The target was a DUF306 domain-containing protein from Sphingomonadales.

Target sequence: MAPSLTACVAQTAPPHALEGSQWSFTGIDGQAPVDPTRARLSFEGDMLSANVGCNSLSGPWRIEKTRLIAGPLIQTRMFCEGQLGEQEQATSALLVAAPEIEIEGSTLTLKSRGHSASLTRTGGPTTHR

Starting minibinder sequence: GYHRFRIMFPPGPNGKVTTYYFDYYDDDDDDDDDDFDKFFKKIQKKERPILKEFMKKLKEAEKDDD

Co-folded model of the target and the binder:
Amino acid sequence: MAPSLTACVAQTAPPHALEGSQWSFTGIDGQAPVDPTRARLSFEGDMLSANVGCNSLSGPWRIEKTRLIAGPLIQTRMFCEGQLGEQEQATSALLVAAPEIEIEGSTLTLKSRGHSASLTRTGGPTTHR
Amino acid sequence: GYHRFRIMFPPGPNGKVTTYYFDYYDDDDDDDDDDFDKFFKKIQKKERPILKEFMKKLKEAEKDDD
Repeated sequence: MAPSLTACVAQTAPPHALEGSQWSFTGIDGQAPVDPTRARLSFEGDMLSANVGCNSLSGPWRIEKTRLIAGPLIQTRMFCEGQLGEQEQATSALLVAAPEIEIEGSTLTLKSRGHSASLTRTGGPTTHR
Repeated sequence: GYHRFRIMFPPGPNGKVTTYYFDYYDDDDDDDDDDFDKFFKKIQKKERPILKEFMKKLKEAEKDDD
């Protein structure tokens, strides 16, 4: 408990820091989104929603330790050409794979074994401390 | 209209993502909603065996049972 003694308190990062938050993708596997104005991820209640410019993806979410546990994820299946389709596949694979999360200020980072994304906050109430 | 979608389940003990593909035809003439949430509820009715098992596990994780 002590100054913030790290070992005795199970509360290192609040799992609900994402509740009610809205984010725009700034990177998907190290590349800028094809459509940055439409590439979004939001957390509202116990459902997340994502779209990187083509199909919409949604499903329940929760935090377990430092991982985002999401799924089942339902996604529409319109055909998406080129890099847009590649980024959509990367994003869905990332989200369903229980990625490690890191929130630092207005930046959210998600990482799995095969994919990564970086995002910046665009709306929603900041989870107060 | 005619909708194609997939459901991706998180990895199980074997580490593999399971994906189910299904089609849904909505003959409701899009009155005042065609958002994903209403579509998702209709799918729960049609694909109940798979979705019911998932929803049950989700509700147990959150606090509710099916």

All structures and outcomes described here were predicted by computation, and none was measured.

## Variant 1

Asp34Glu/Phe54Glu/Asp64Lys was a better predicted binder than the starting design and became the reference. In the binder's second helix, Phe54 had rested against the target's Pro60 and Pro72, while Glu54 made no lasting contact. Neither did positions 34 and 64, before or after. Binder Phe36 and Ile43 newly reached the target's Thr76 and Ile74, respectively, but no single change could take the credit.

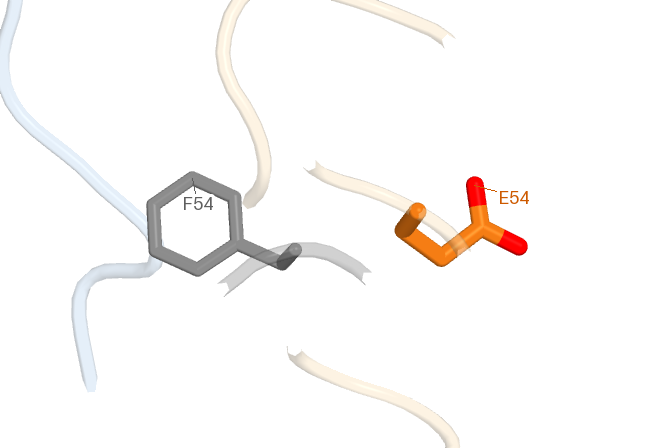
Phe54Glu, with the old binder overlaid on the new pose, the old side chain gray and the new orange; target residues, blue in close-ups, are too distant to appear. Throughout, dashed lines are the polar contacts of just the one model drawn; only those that persist from model to model count as bonds in the text.

## Variant 2

Phe5Tyr, in the binder's first strand, was superior by the score and was carried forward. Both rings only grazed the target from Ile74 to Arg77, so the contacts did not explain why a hydroxyl helped.

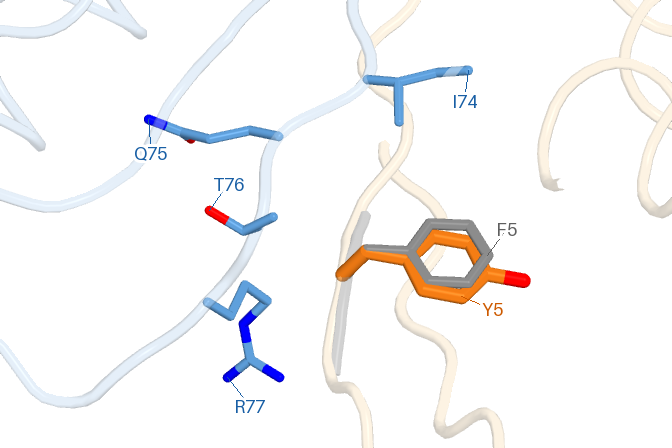
Phe5Tyr beside target Ile74, Gln75, Thr76 and Arg77.

## Variant 3

Arg4Glu/Glu54Tyr/Asp65Leu proved far inferior by the score. On the first strand, Glu4 turned a like-charge encounter with the target's Arg77 into a salt bridge, which looked attractive. Tyr54 settled against target Met47, Gly59, Pro60 and Ile74, and Leu65 found no steady partner. Meanwhile, Phe36 in the binder's first helix let go of target Ser56, Leu57 and Ser58.

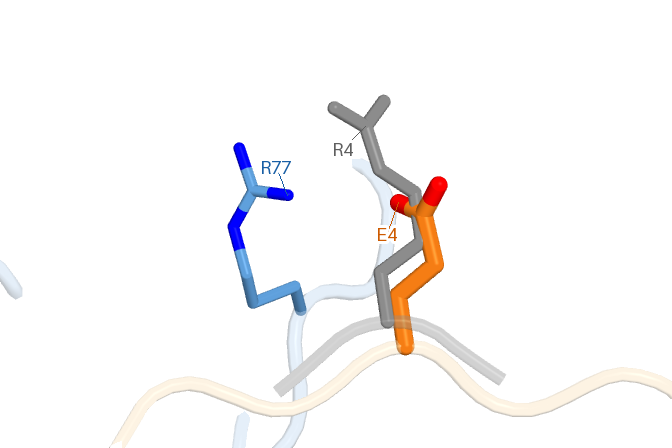
Arg4Glu with target Arg77.

## Variant 4

Asn14Asp/Glu54Tyr/Ala61Leu made a much poorer predicted binder. Binder positions 14, in a loop, and 61, in the second helix, stayed clear of the target. Tyr54 occupied the same patch and also reached target Pro72. The binder moved, and its Phe36 again left target residues 56 to 58.

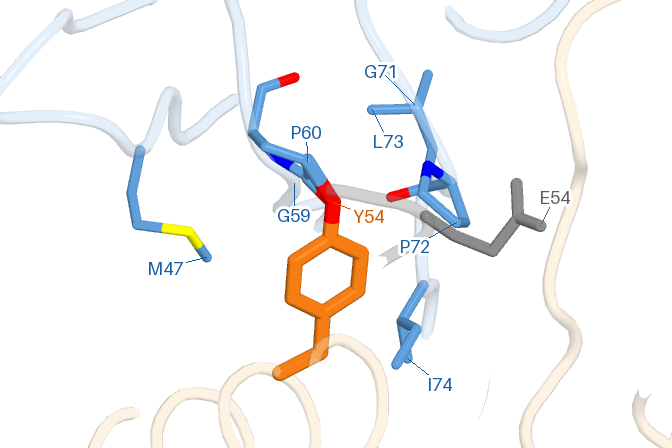
Glu54Tyr, old binder overlaid on the new pose, with target Met47, Gly59, Pro60 and Gly71 through Ile74.

## Variant 5

With Arg4Glu/Glu54Tyr/Ala61Leu, the design was again far inferior by the score. Binder Glu4 paired with the target's Arg77, Leu61 brushed target Ser49 and Ser58, and Tyr54 lay against Gly59, Pro60, Pro72 and Ile74 in a displaced pose. Suspicion fell on the tyrosine, the common thread so far.

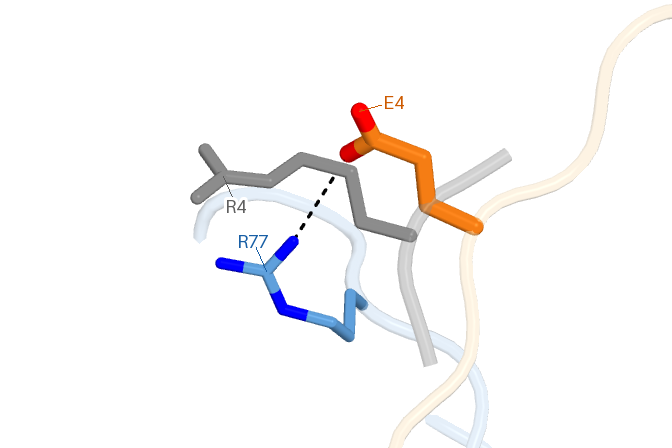
Arg4Glu next to target Arg77.

## Variant 6

Glu54Tyr alone gave a much poorer predicted binder, so this change was enough to do the damage. The ring engaged the target's Met47, Pro60 and Ile74, the binder was repositioned, and its Phe36 lost the same partners. Here was a useful lesson: a residue could gain contacts while the design as a whole suffered.

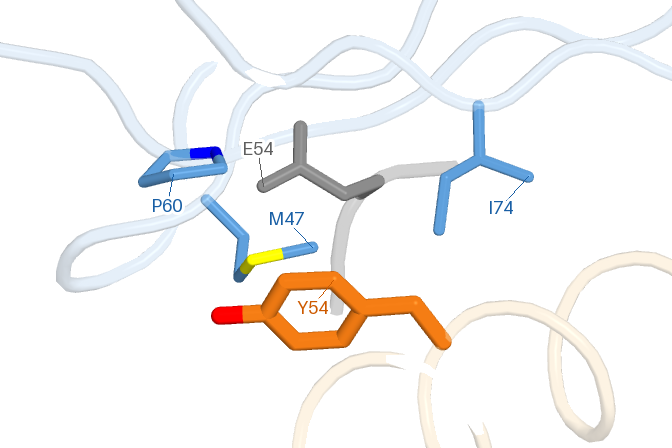
Glu54Tyr, old binder overlaid on the new pose, with target Met47, Pro60 and Ile74.

## Variant 7

Arg4Glu/Glu54Tyr was also far inferior by the score. Binder Glu4 formed its salt bridge to target Arg77, and Tyr54 added a hydrogen bond to target Ser58, yet the binder still moved. Because Glu4 had only appeared alongside Tyr54, its own worth remained unknown.

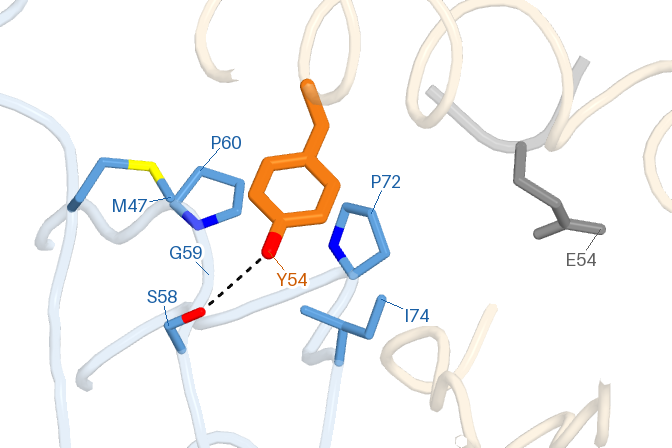
Glu54Tyr, old binder overlaid on the new pose, with target Met47, Ser58 through Pro60, Pro72 and Ile74.

## Variant 8

Met8Asp/Val17Ile yielded a poorer predicted binder than the reference. On the binder's first strand, Met8 had nestled against the target's Leu73, Gln75 and Ser92. Asp8 kept the backbone bond to Leu73 but traded that packing for hydrogen bonds to Gln75 and Ser92, which binder Arg6 lost. The two side chains may have competed. Ile17, in a binder loop, retained target Val96 and added Ala93.

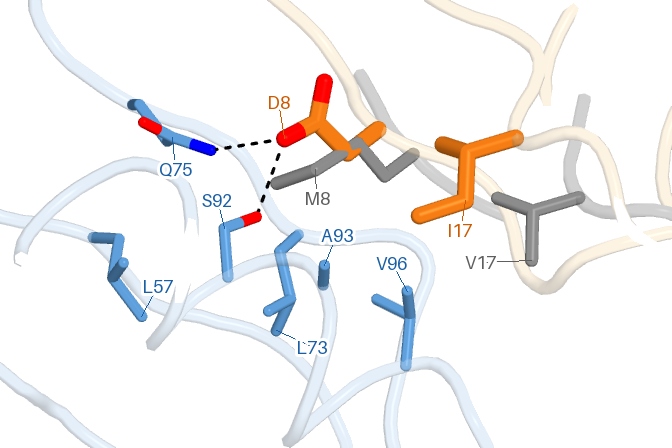
Met8Asp/Val17Ile with target Leu57, Leu73, Gln75, Ser92, Ala93 and Val96.

## Variant 9

Phe9Met was inferior by the score. Either side chain touched the target's Pro72 from the first strand, and binder Phe40 lost touch with target Gly59. A flat aromatic face often stacks well on proline, and a flexible methionine was probably a weaker substitute.

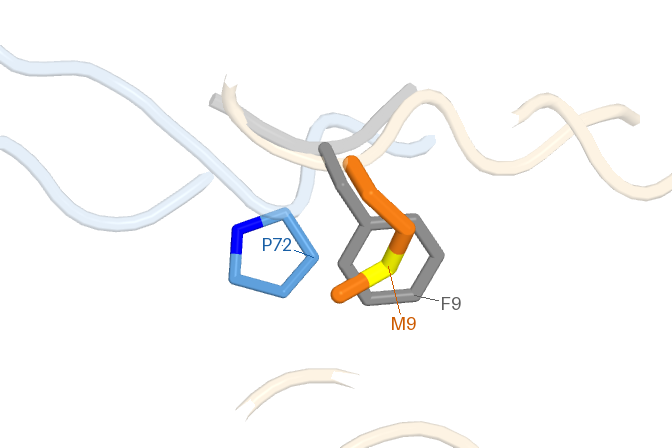
Phe9Met against target Pro72.

## Variant 10

Met8Trp/Leu51Met came out a poorer predicted binder. Trp8 spread across the target's Gln75, Gln89, Ser92, Ala93 and Val96, but binder Arg6 lost its hydrogen bond to Ser92. Met51, in a binder loop, touched target Pro72 just as leucine had. Both replacements of Met8 had thus disturbed Arg6, although neither was tested alone.

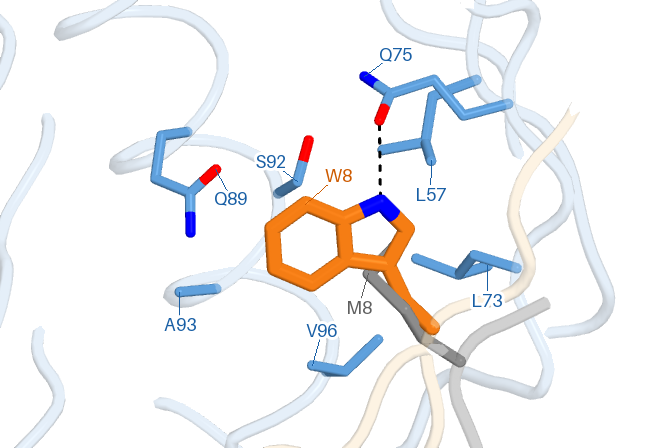
Met8Trp with target Leu57, Leu73, Gln75, Gln89, Ser92, Ala93 and Val96.

## Variant 11

By the score, Arg6Ser/Val17Trp/Tyr21Asp was inferior. Binder Ser6 exchanged side-chain hydrogen bonds with the target's Gln75 and Ser92 for one with Arg77. On the second strand, Asp21 gave up the tyrosine's contact with that arginine, while Trp17 stayed on target Val96. The binder also moved, and the blame could not be apportioned.

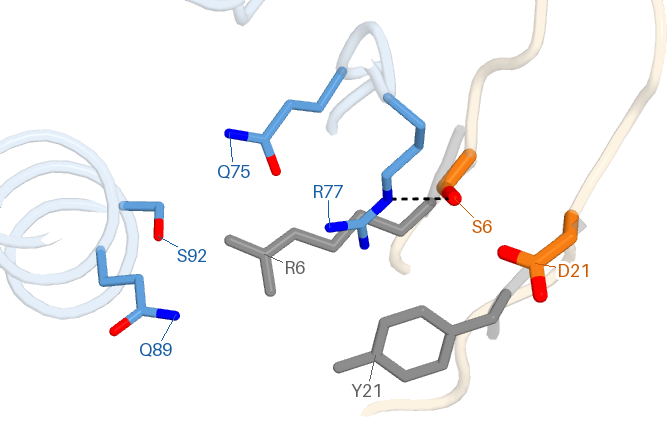
Arg6Ser/Tyr21Asp with target Gln75, Arg77, Gln89 and Ser92.

## Variant 12

Asp35Asn/Asp65Leu produced a better predicted binder and became the reference. Position 35, in the first helix, stayed out of the interface. In the binder's tail, however, Leu65 reached the target's Ser56, Leu57, Ile74 and Thr76, where aspartate had held nothing.

The binder settled differently, with its second helix along the target, and Phe36 left target residues 56 to 58, so that loss was tolerable in itself. Leucine plausibly helped by covering a partly nonpolar patch, something it had not done in variant 3 alongside Tyr54.

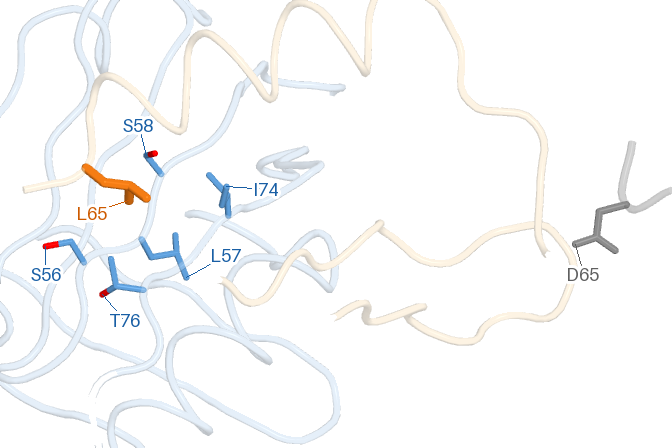
Asp65Leu, old binder overlaid on the new pose, with target Ser56, Leu57, Ser58, Ile74 and Thr76.

## Variant 13

Ala61Leu was far inferior by the score. Binder Ala61 now sat against the target's Met47 and Ser58, with a backbone hydrogen bond to the serine. Leucine reached target Ile74 but lost that bond, and binder Glu60 and Lys64 came away from Met47. The larger side chain probably propped the helix off the surface.

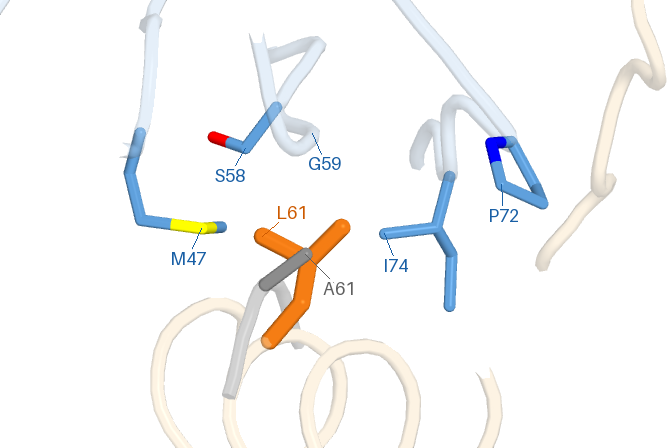
Ala61Leu with target Met47, Ser58, Gly59, Pro72 and Ile74.

## Variant 14

Glu54Tyr, applied to this newer reference, gave a much poorer predicted binder. Glu54 had been touching the target's Pro72. Tyrosine added Pro60 and Gly71, with a hydrogen bond to the glycine backbone, but the binder slid, pulling its Lys57 from Pro60 and its Leu58 from Pro72.

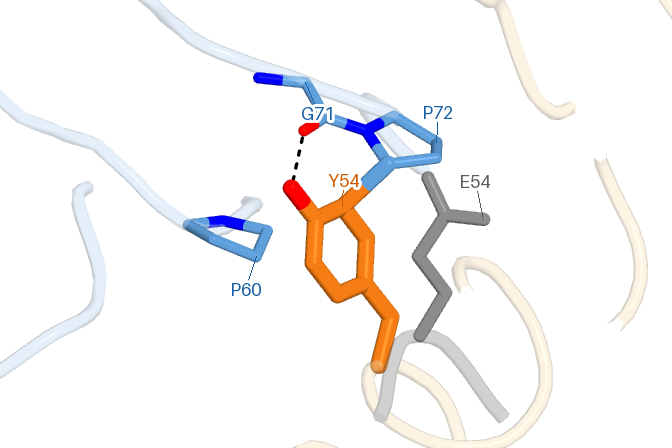
Glu54Tyr, old binder overlaid on the new pose, with target Pro60, Gly71 and Pro72.

## Variant 15

Arg6Val/Lys57Arg was about level with the reference by the score and was not kept. Binder Val6 retained the backbone bond to the target's Gln75 but lost the side-chain bonds to Gln75 and Ser92. Binder Arg57 stayed against target Met47 and Pro60 without lysine's salt bridge to Asp46. Those polar links seemed dispensable, unless something offset their loss, such as valine's liking for strands.

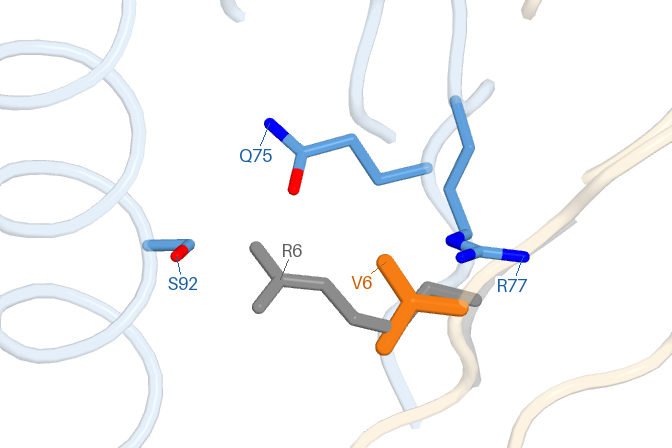
Arg6Val with target Gln75, Arg77 and Ser92.

## Variant 16

Gln44Pro/Glu54Tyr was a far poorer predicted binder. Position 44 stayed off the target, although proline could have strained the binder's first helix. Tyr54 lay on the target's Pro60 and Pro72, and binder Lys57 and Leu58 again lost those partners as the pose changed.

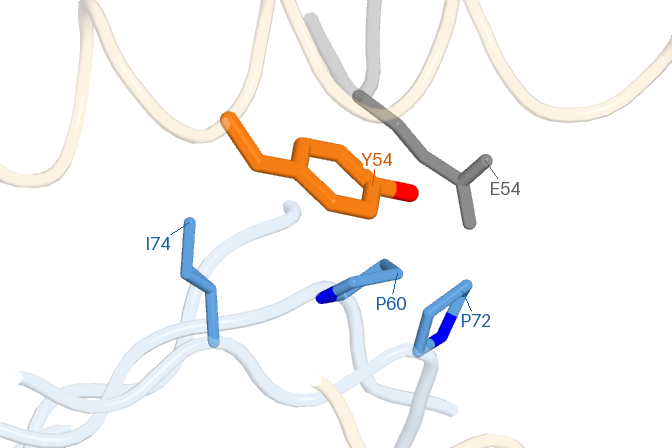
Glu54Tyr, old binder overlaid on the new pose, with target Pro60, Pro72 and Ile74.

## Variant 17

Glu54Gln, too, was far inferior by the score. Glutamine moved onto the target's Met47, Gly59, Pro60 and Ile74 and hydrogen-bonded to the backbone at Ser58 and Pro72. As the binder rearranged, its Lys57 lost target Asp46 and Pro60, and its Leu58 lost Pro72.

Since glutamine is about the size of glutamate, bulk could not be the whole story. Perhaps the charge kept position 54 at the rim, whereas neutral side chains sank onto the target and drew the helix with them.

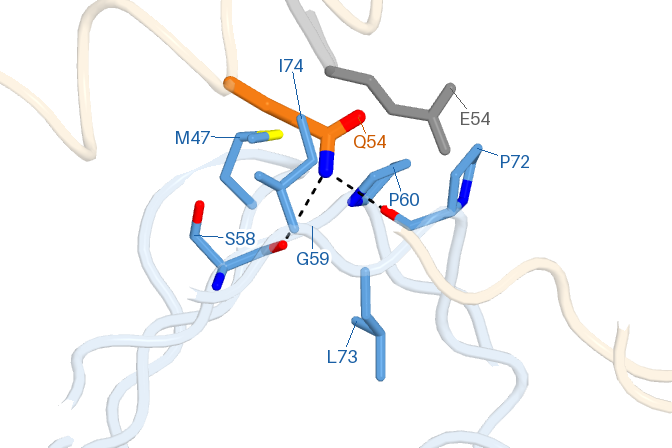
Glu54Gln, old binder overlaid on the new pose, with target Met47, Ser58 through Pro60 and Pro72 through Ile74.

## Variant 18

Arg4Asp/Asp30Leu was a better predicted binder and replaced the reference. Binder Asp4 preserved the backbone bond to the target's Arg77 and added a salt bridge, while binder Asp23 lost its own bridge to that arginine. Position 30, in a loop, remained away from the target. The new charge pairing was the likelier cause, though it was not isolated.

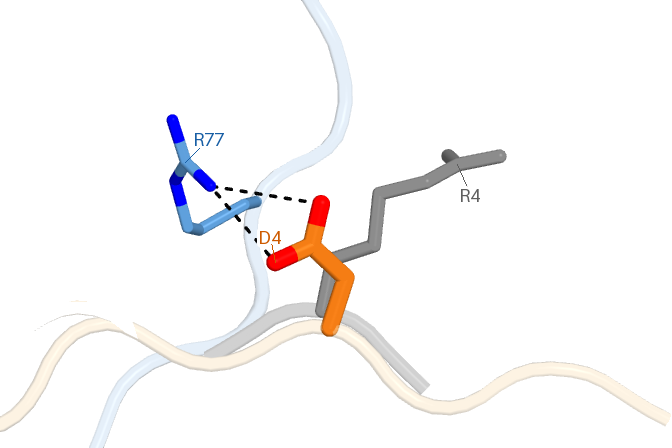
Arg4Asp with target Arg77.

## What the predictions favored

Variant 18 was the best overall, far superior to the start by the score and with a confidently predicted interface. It carried Arg4Asp/Phe5Tyr/Asp30Leu/Asp34Glu/Asp35Asn/Phe54Glu/Asp64Lys/Asp65Leu.

Final sequence: GYHDYRIMFPPGPNGKVTTYYFDYYDDDDLDDDENFDKFFKKIQKKERPILKEEMKKLKEAEKKLD

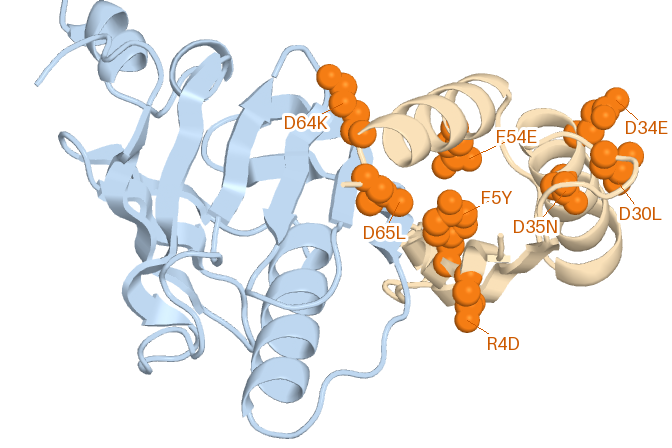
The final complex, with the target pale blue, the binder pale orange and side chains that differ from the start as orange spheres.

So what did this target want? The predictions favored a binder strand whose positions 4, 6 and 8 paired through the backbone with target Arg77, Gln75 and Leu73. Along it, they favored aspartate at 4 facing Arg77, tyrosine at 5, methionine at 8 near Ser92, and phenylalanine at 9 against Pro72. Position 6 appeared more forgiving. Binder Ile7 and Phe36 covered target Ile74, Pro10 and Val17 met Val96, and Tyr21 flanked Arg77.

On the binder's second helix and tail, the predictions favored glutamate at 54, a small alanine at 61 against target Met47 and Ser58, and leucine at 65 over Leu57 and Ile74. Binder Leu58 rested on target Pro72, while Lys57 and Lys64 paired with Asp46 and Glu44.

The clearest things to avoid, by these predictions, were tyrosine or glutamine at binder position 54 and bulk at 61. Each made new local contacts but cost neighboring residues theirs.